Side-chain replacements in an antibody Fv modelled against a bacterial transcriptional accessory protein

The target was a bacterial transcriptional accessory protein, or possibly one domain of it: MAFPLDPRDKIETFEFDPRVKTPEDLVTGMELPGIVTNITNFGAFVDIGVHQDGLVHISQLAYRFVKDPNEVVKLHQHVRVKVLEVDRRRHRISLTMKF

The starting binder was an antibody Fv: VH: QVQLQQSGGGLVQPGGSMKIFCAASGFGFFFAREDWVRQSPEKGLEWVAEITIGKYHPETYYAESVKGRFTITRDDSKSRMSLQMNSLRAEDTGIYYCSGTNLYDQYWGQGTTVTVSS VL: DIQLTQTPLSLPVSLGDQASISCRSSQSLEDDNGINLLHWYLQKPGQSPKLLIYKASNRYSGVPDRFSGSGSGTDFTLKISSVEAEDLGVYFCSQDYDLPTFGGGTKLEIK

In silico complex, binder last:
């Protein structure tokens, strides 16, 4: 039996989903763990482990109207997101937190 | 309700310059992508320029016919986009529409006329 | 640039008729996920264009279900199952697989 140092100390390590390594691995509808890397007036950029951040547009942060993304997310916050679209021409991964 | 209100436009001589604007109403609403599309009887609808949000800076794209002469910019603090048009030609004459696009929503301005003529 | 060819250029119909408009692309508009980046717009007289159908077959919010889009690759069709007076105007296809382009338009006329 393994003996962790402290169950509370063991908790909350973040890991990306191993199914995806590059944007080409993404499929619409995938639910993925991510980390908020930047917050703008337009929404939140989220690292999902594919070497390209996705965008959660401000309209996709919550089921309510959001005036300021900082009301919903914080820098470095661990989040769950769903892939809505991968736009190859614009190098844009569109994500949602509404699910 | 989000609305796009356009301003600017009018008559300008060939070789001249003009700046047109597109402003969003409704505080806190920002588009992931904004475009200019123009319309003339001769060419129909013609995409002109696009500006998208980026992690650190916006990205811009231009139709070949306007590259080097037109500059699209946005001022996020005013929820406003603009198109600076230099070295204007008669073929740039038309009705200029702005549009704003999010994943599931698209809005259009009312149009503004730019006439390039002596 | 990707060229879009619409047919017909003018489509006279009676109210209640079915209407069908074709858009043909110079290259495939299907992305790696099987999504066709072809969209349909209606421009009513004196108005800006309005989105009707996106990604070949998805109705934009508020668009009546008498409008439907179909097709893939290079050949796309917009159908109106029963034309109403409010449907008058010019219909455009558009693509954003690459830098955006528009079809030449199809004028829907009641007569």
């Amino acid at each position: 039996m393994a003996f962790p140092l402290d169950p509370r100390d063991k908790i909350e390590t973040f890991e990306f989903d191993p199914r995806v390594k590059t944007p080409e691995d993404l499929v619409t509808g995938m639910e993925l763990p991510g980390i908020v890397t930047n917050i703008t007036n337009f929404g939140a950029f989220v690292d999902i482990g594919v070497h390209q951040d996705g965008l959660v547009h401000i309209s996709q942060l919550a089921y309510r109207f959001v005036k300021d993304p900082n009301e919903v997310v914080k820098l470095h916050q661990h989040v769950r997101v769903k892939v809505l679209e991968v736009d190859r021409r614009r190098h844009r991964i569109s994500l949602t937190m509404k699910f | 309700q989000v609305q796009l209100q356009q301003s600017g436009g009018g008559l300008v001589q060939p070789g001249g310059s003009m700046k047109i604007f597109c402003a969003a109403s409704g505080f806190g609403f920002f588009f992931a992508r904004e475009d200019w599309v123009r319309q003339s009887p001769e060419k129909g609808l013609e995409w002109v320029a696009e500006i998208t949000i980026g992690k650190y800076h916006p990205e811009t794209y231009y139709a070949e016919s306007v590259k080097g002469r037109f500059t699209i910019t946005r001022d996020d603090s005013k929820s406003r986009m603009s198109l600076q048009m230099n070295s204007l030609r008669a073929e740039d004459t038309g009705i200029y529409y702005c549009s704003g696009t999010n994943l599931y929503d698209q809005y259009w301005g009312q149009g503004t006329t730019v006439t390039v003529s002596s | 640039d990707i060229q879009l060819t619409q047919t017909p250029l003018s489509l006279p119909v009676s109210l209640g008729d079915q209407a069908s408009i074709s858009c043909r692309s110079s290259q495939s508009l299907e992305d790696d996920n099987g999504i066709n980046l072809l969209h349909w717009y209606l421009q009513k007289p004196g108005q800006s264009p309005k989105l009707l159908i996106y990604k070949a077959s998805n109705r934009y919010s508020g668009v009546p279900d008498r409008f439907s889009g179909s097709g893939s690759g290079t050949d796309f069709t917009l159908k109106i199952s029963s034309v109403e007076a409010e449907d008058l105007g010019v219909y455009f296809c558009s693509q954003d697989y690459d830098l955006p382009t528009f079809g030449g338009g199809t004028k829907l006329e009641i007569k």

Each chain was numbered sequentially; binder residues carry the label heavy or light, and all others belong to the target. One part of the site was highly charged, with R88, R89, R90 and R92 following E85. Another combined the nonpolar F42, F45 and L55 with the polar T37, N38, N41, D53 and H57. All structures, and all verdicts on whether binding rose, fell or held, came from computation rather than measurement.

The first candidate, heavy I53P in CDR-H2, ranked far worse than the starting design. The isoleucine had rested against F42 and L55 while its backbone hydrogen-bonded to R92. Proline is shorter and constrains the backbone, which this sequence may have accommodated poorly, but the variant could not be placed reliably enough to tell.

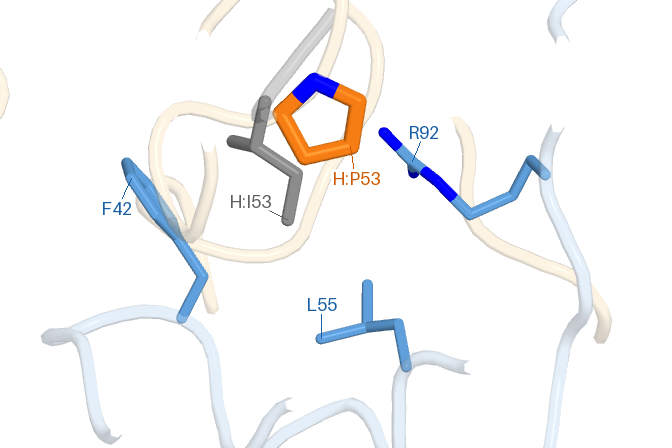
Heavy I53P is laid onto the earlier pose beside F42, L55 and R92, with the old side chain gray, the new one orange and target residues blue. Only one of the repeated predictions is pictured each time, with dashes for its possible hydrogen bonds; the text counts only contacts that most of the models share.

Heavy E50T, also in CDR-H2, came out far behind the start in the prediction. The glutamate had formed salt bridges with R89 and R90, whereas the threonine variant had no dependable binding geometry. A short, neutral side chain presumably could not stand in for a carboxylate beside these arginines.

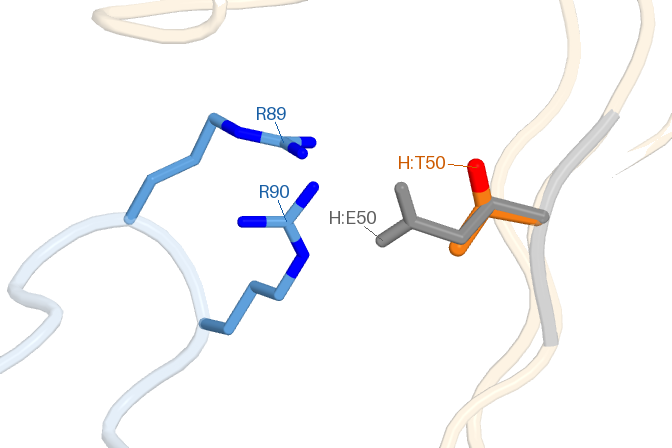
Heavy E50T is superimposed on the earlier pose with R89 and R90.

With light D96R in CDR-L3, predicted binding was weaker than at the start. A salt bridge to R90 gave way to a positive charge near that arginine, a likely source of repulsion. Light Y97 gained contact with R89, but heavy E50 lost its bridge to that residue and heavy R33 parted from R90.

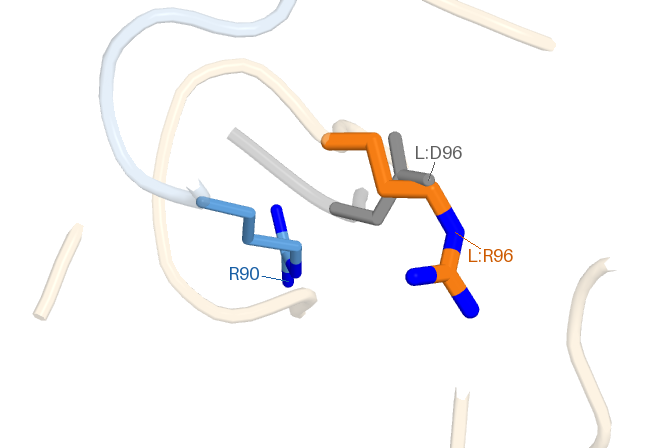
Light D96R is shown with R90.

The pair heavy R33Y and light N33H, in CDR-H1 and CDR-L1, outperformed the start in silico and became the current lead. Heavy R33 had lain against R90 despite their like charges; tyrosine kept the contact and probably relieved the repulsion. Light N33 had only grazed L26, whereas histidine hydrogen-bonded to the backbone of E24 and L26 and leaned on E24. Packing was lost between heavy L103 and E85 and between light D32 and R88. This comparison could not divide the credit between the two replacements.

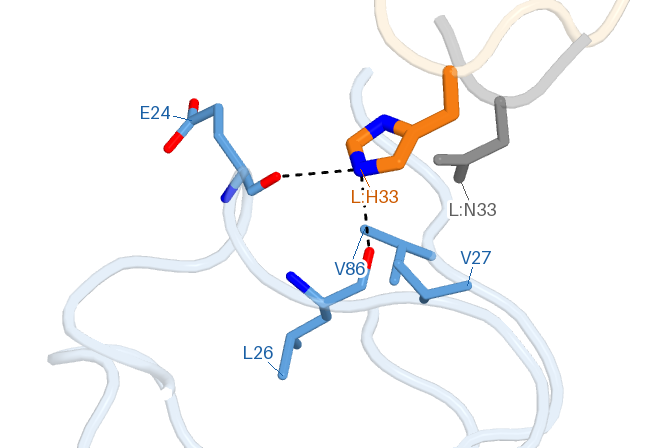
Light N33H appears with E24, L26, V27 and V86.

Heavy T52W in CDR-H2 ranked far worse than the current lead. Threonine had only skirted R90 and R92, while tryptophan pressed against L55 and R92. Heavy E50 exchanged its salt bridge with R89 for one with R92, and light P100 lost contact with R89. The bulky indole seemed to make its own contacts at the expense of those around R89.

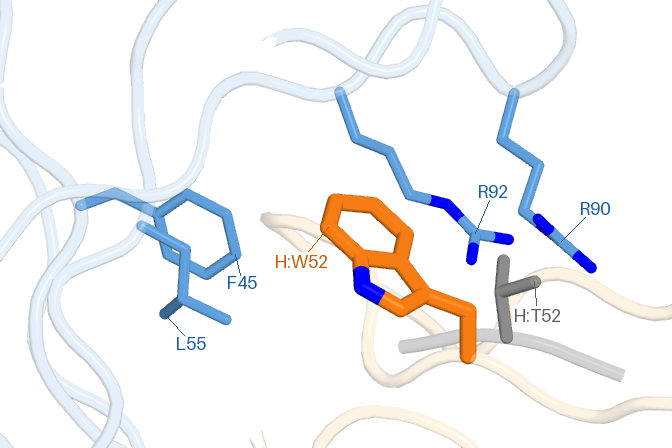
Heavy T52W is drawn among F45, L55, R90 and R92.

Combining heavy E50Y and heavy K55W in CDR-H2 made predicted binding far weaker. The first removed the carboxylate that paired with R89 and R90. The second removed a lysine that had formed a salt bridge with D53, hydrogen-bonded to T37 and, through the backbone, to N38, and lain along F45. No trustworthy pose emerged. Neutral rings cannot replace ion pairs, so either replacement, or both, could have been responsible.

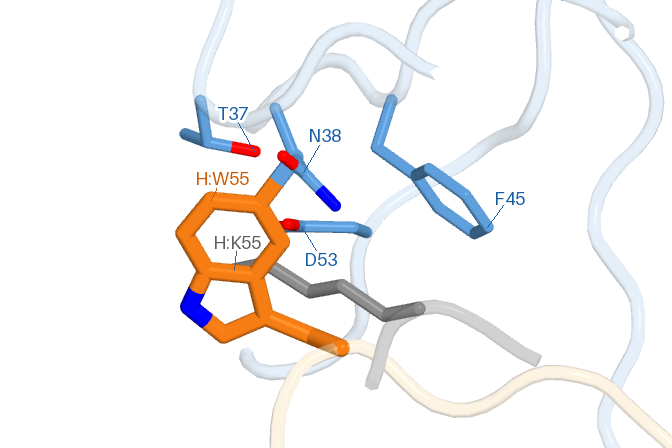
Heavy K55W is shown with T37, N38, F45 and D53.

The candidate carrying heavy Y33Q and light D32S underperformed the current lead in silico. Glutamine kept the tyrosine's contact with R90 and added hydrogen bonds to R90 and R92, but in CDR-L1 the serine scarcely reached R88, with which aspartate had formed a salt bridge. Losing that charge, the aromatic ring or both may have outweighed the new bonds.

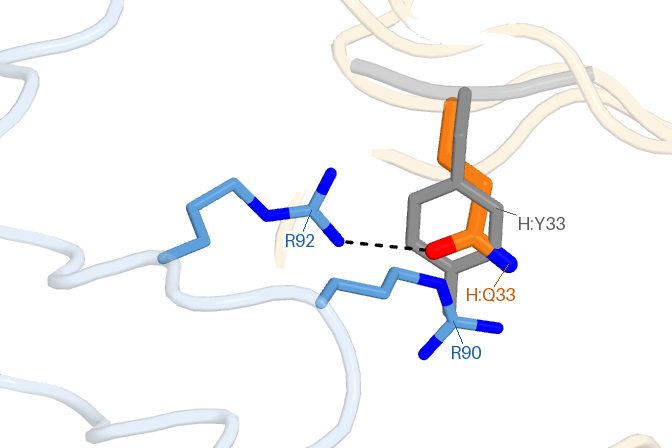
Heavy Y33Q appears beside R90 and R92.

Heavy A32L in CDR-H1 came out ahead in the prediction and was carried forward. Alanine had made only glancing contact with R92; leucine brushed L55, H57 and S94 as well. Heavy T52 settled against R90, while heavy N102 lost its hydrogen bond and packing with H57. Leucine may have filled spare room, although such faint contacts did not clearly explain the gain.

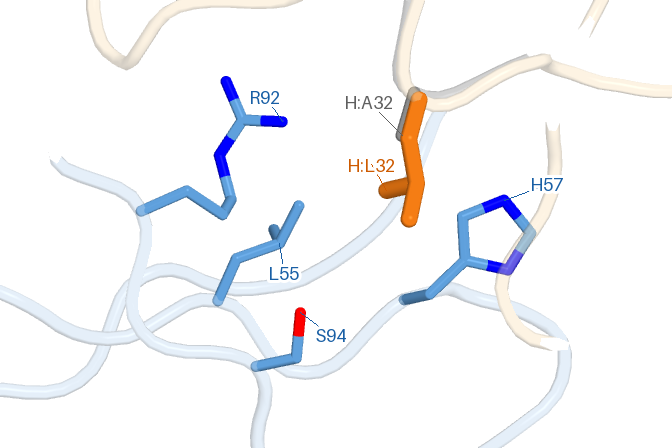
Heavy A32L is drawn with L55, H57, R92 and S94.

Heavy T52N ranked about level with the current lead and was not kept. Asparagine lay against R90 as threonine had, suggesting that another compact side chain fitted here. Elsewhere, heavy L32 gained packing with H57 and light H33 lost it with E24.

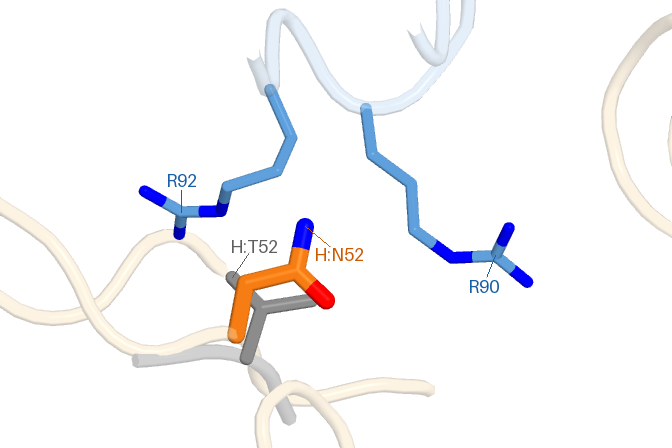
Heavy T52N is shown with R90 and R92.

With heavy T52V, predicted binding was stronger, and this candidate became the current lead. Valine and threonine both rested against R90, so the contacts alone did not account for the difference. Valine has the same branched shape with a methyl in place of the hydroxyl, which may have been less costly to bury beside the arginine's aliphatic stem.

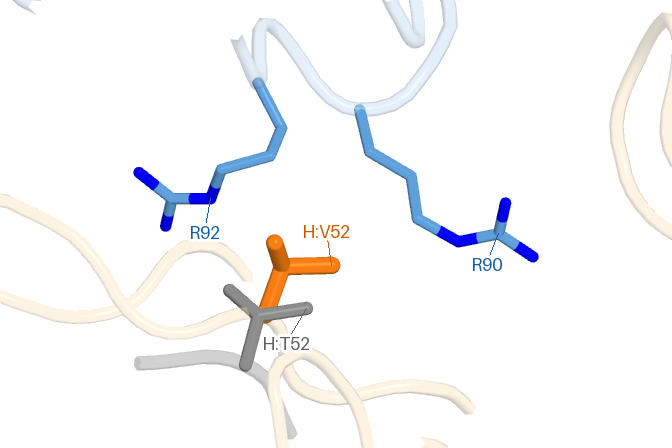
Heavy T52V is shown with R90 and R92.

Heavy F30Y in CDR-H1, together with heavy I53P, left predicted binding essentially unchanged, and neither was retained. Tyrosine preserved the phenylalanine's packing with N41 and F42 and its backbone hydrogen bond to H57. Proline lost L55 but kept F42 and the backbone bond to R92. Heavy L32 also met H57, and heavy D76 hydrogen-bonded to N41. The proline that had been so costly in the starting design was thus tolerated here, perhaps because of the intervening replacements or the accompanying tyrosine.

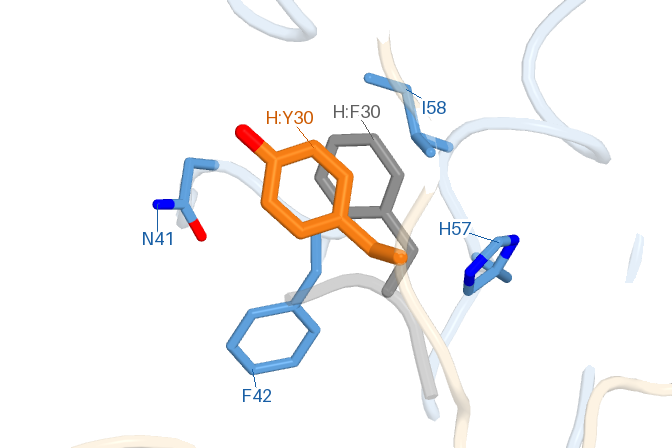
Heavy F30Y appears with N41, F42, H57 and I58.

Light Y97W in CDR-L3 performed on a par with the current lead in silico and was set aside. Tyrosine had hardly met R89, whereas the tryptophan residue made a backbone hydrogen bond to R88, and heavy F27 came against F65. These added contacts brought no evident advantage.

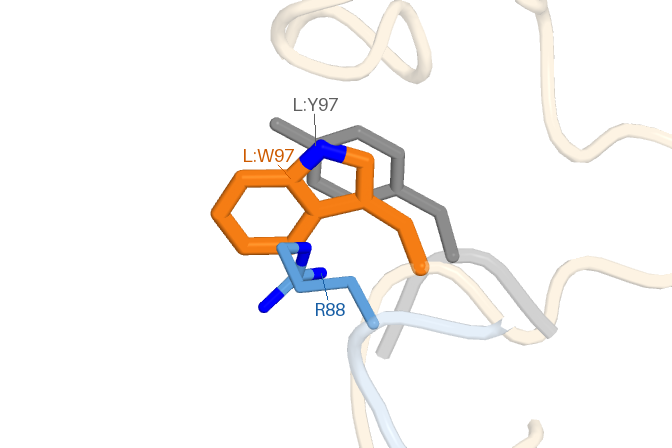
Light Y97W is drawn beside R88.

The CDR-H1 pair heavy F30A and heavy Y33L came out far behind in the prediction. Alanine kept F42 and the backbone bond to H57 but lost N41, and leucine, unlike the tyrosine on R90, found no lasting partner. The hydrogen bonds from heavy I53 to R92 and heavy K55 to T37 disappeared, as did the contact of heavy L103 with L84. New packing around F42 and a salt bridge from heavy E34 to R92 did not compensate. One or both rings may have helped seat the neighbouring loops.

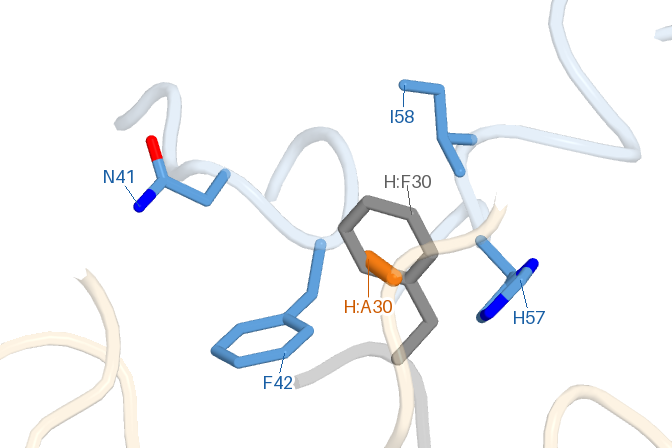
Heavy F30A is shown with N41, F42, H57 and I58.

Heavy G54F in CDR-H2 ranked worse than the current lead. Glycine had sat just within reach of F42, F45 and R92. Phenylalanine lay against H91, but the adjacent heavy K55 lost its backbone hydrogen bond to N38 and its packing with D53. Accommodating a large side chain probably shifted this part of the loop.

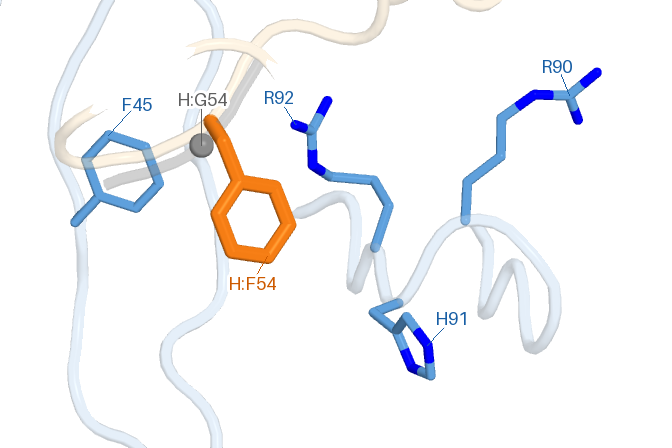
Heavy G54F appears among F45, R90, H91 and R92.

Heavy F29S in CDR-H1, combined with the reversion light H33N, ranked about the same, so the current lead stood. Neither heavy F29 nor its serine replacement engaged the target consistently, and the reversion traded a hydrogen bond to the L26 backbone for a marginal contact. This suggested that heavy R33Y had mattered more than light N33H in their earlier pairing, though neither was tested alone.

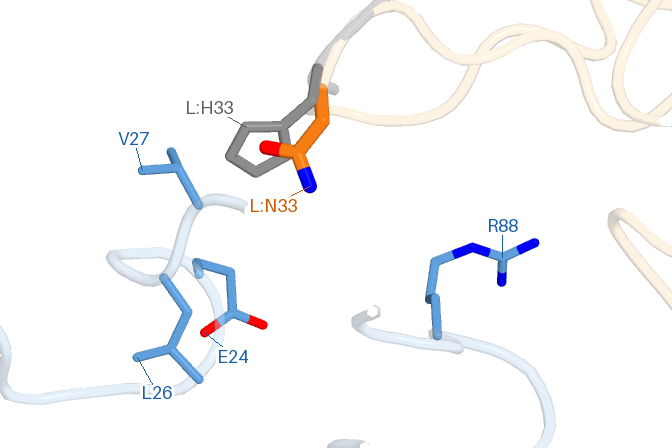
Light H33N is drawn with E24, L26, V27 and R88.

The best design overall carried heavy A32L, heavy R33Y, heavy T52V and light N33H. It ranked far better than the start and had a confidently predicted interface. Its sequence was: VH: QVQLQQSGGGLVQPGGSMKIFCAASGFGFFFLYEDWVRQSPEKGLEWVAEIVIGKYHPETYYAESVKGRFTITRDDSKSRMSLQMNSLRAEDTGIYYCSGTNLYDQYWGQGTTVTVSS VL: DIQLTQTPLSLPVSLGDQASISCRSSQSLEDDHGINLLHWYLQKPGQSPKLLIYKASNRYSGVPDRFSGSGSGTDFTLKISSVEAEDLGVYFCSQDYDLPTFGGGTKLEIK

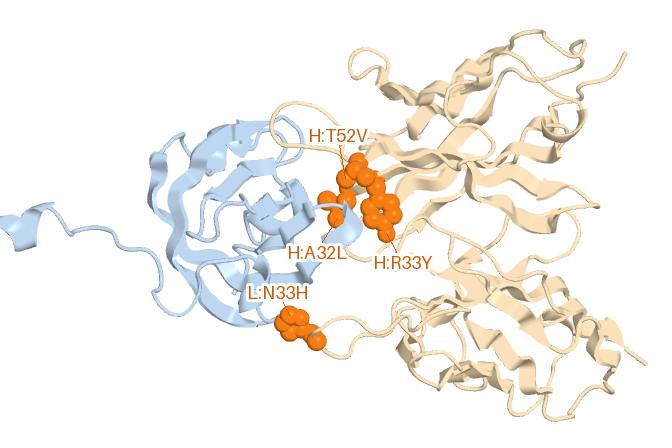
The whole final complex is shown with the target pale blue, the binder pale orange and the side chains that differ from the start as orange spheres.

Taken together, the predictions favored a binder that met the target's arginines with acidic side chains: heavy E50 at R89 and R90, light D96 at R90 and, less certainly, light D32 at R88. Around R90 they also favored uncharged packing, from a compact valine at heavy 52 and apparently an aromatic ring at heavy 33, with leucine preferred to alanine at heavy 32. The other part of the interface rested on an aromatic residue at heavy 30 against N41 and F42, a nonpolar residue at heavy 53 against F42, and a lysine at heavy 55 reaching T37 and D53, although heavy 30 and heavy 55 were varied only alongside other positions. The predictions argued against a positive charge at light 96, loss of the carboxylate at heavy 50, bulky rings at heavy 52 or heavy 54, and joint removal of the rings at heavy 30 and heavy 33. Proline at heavy 53 was a risk that depended on the surrounding sequence.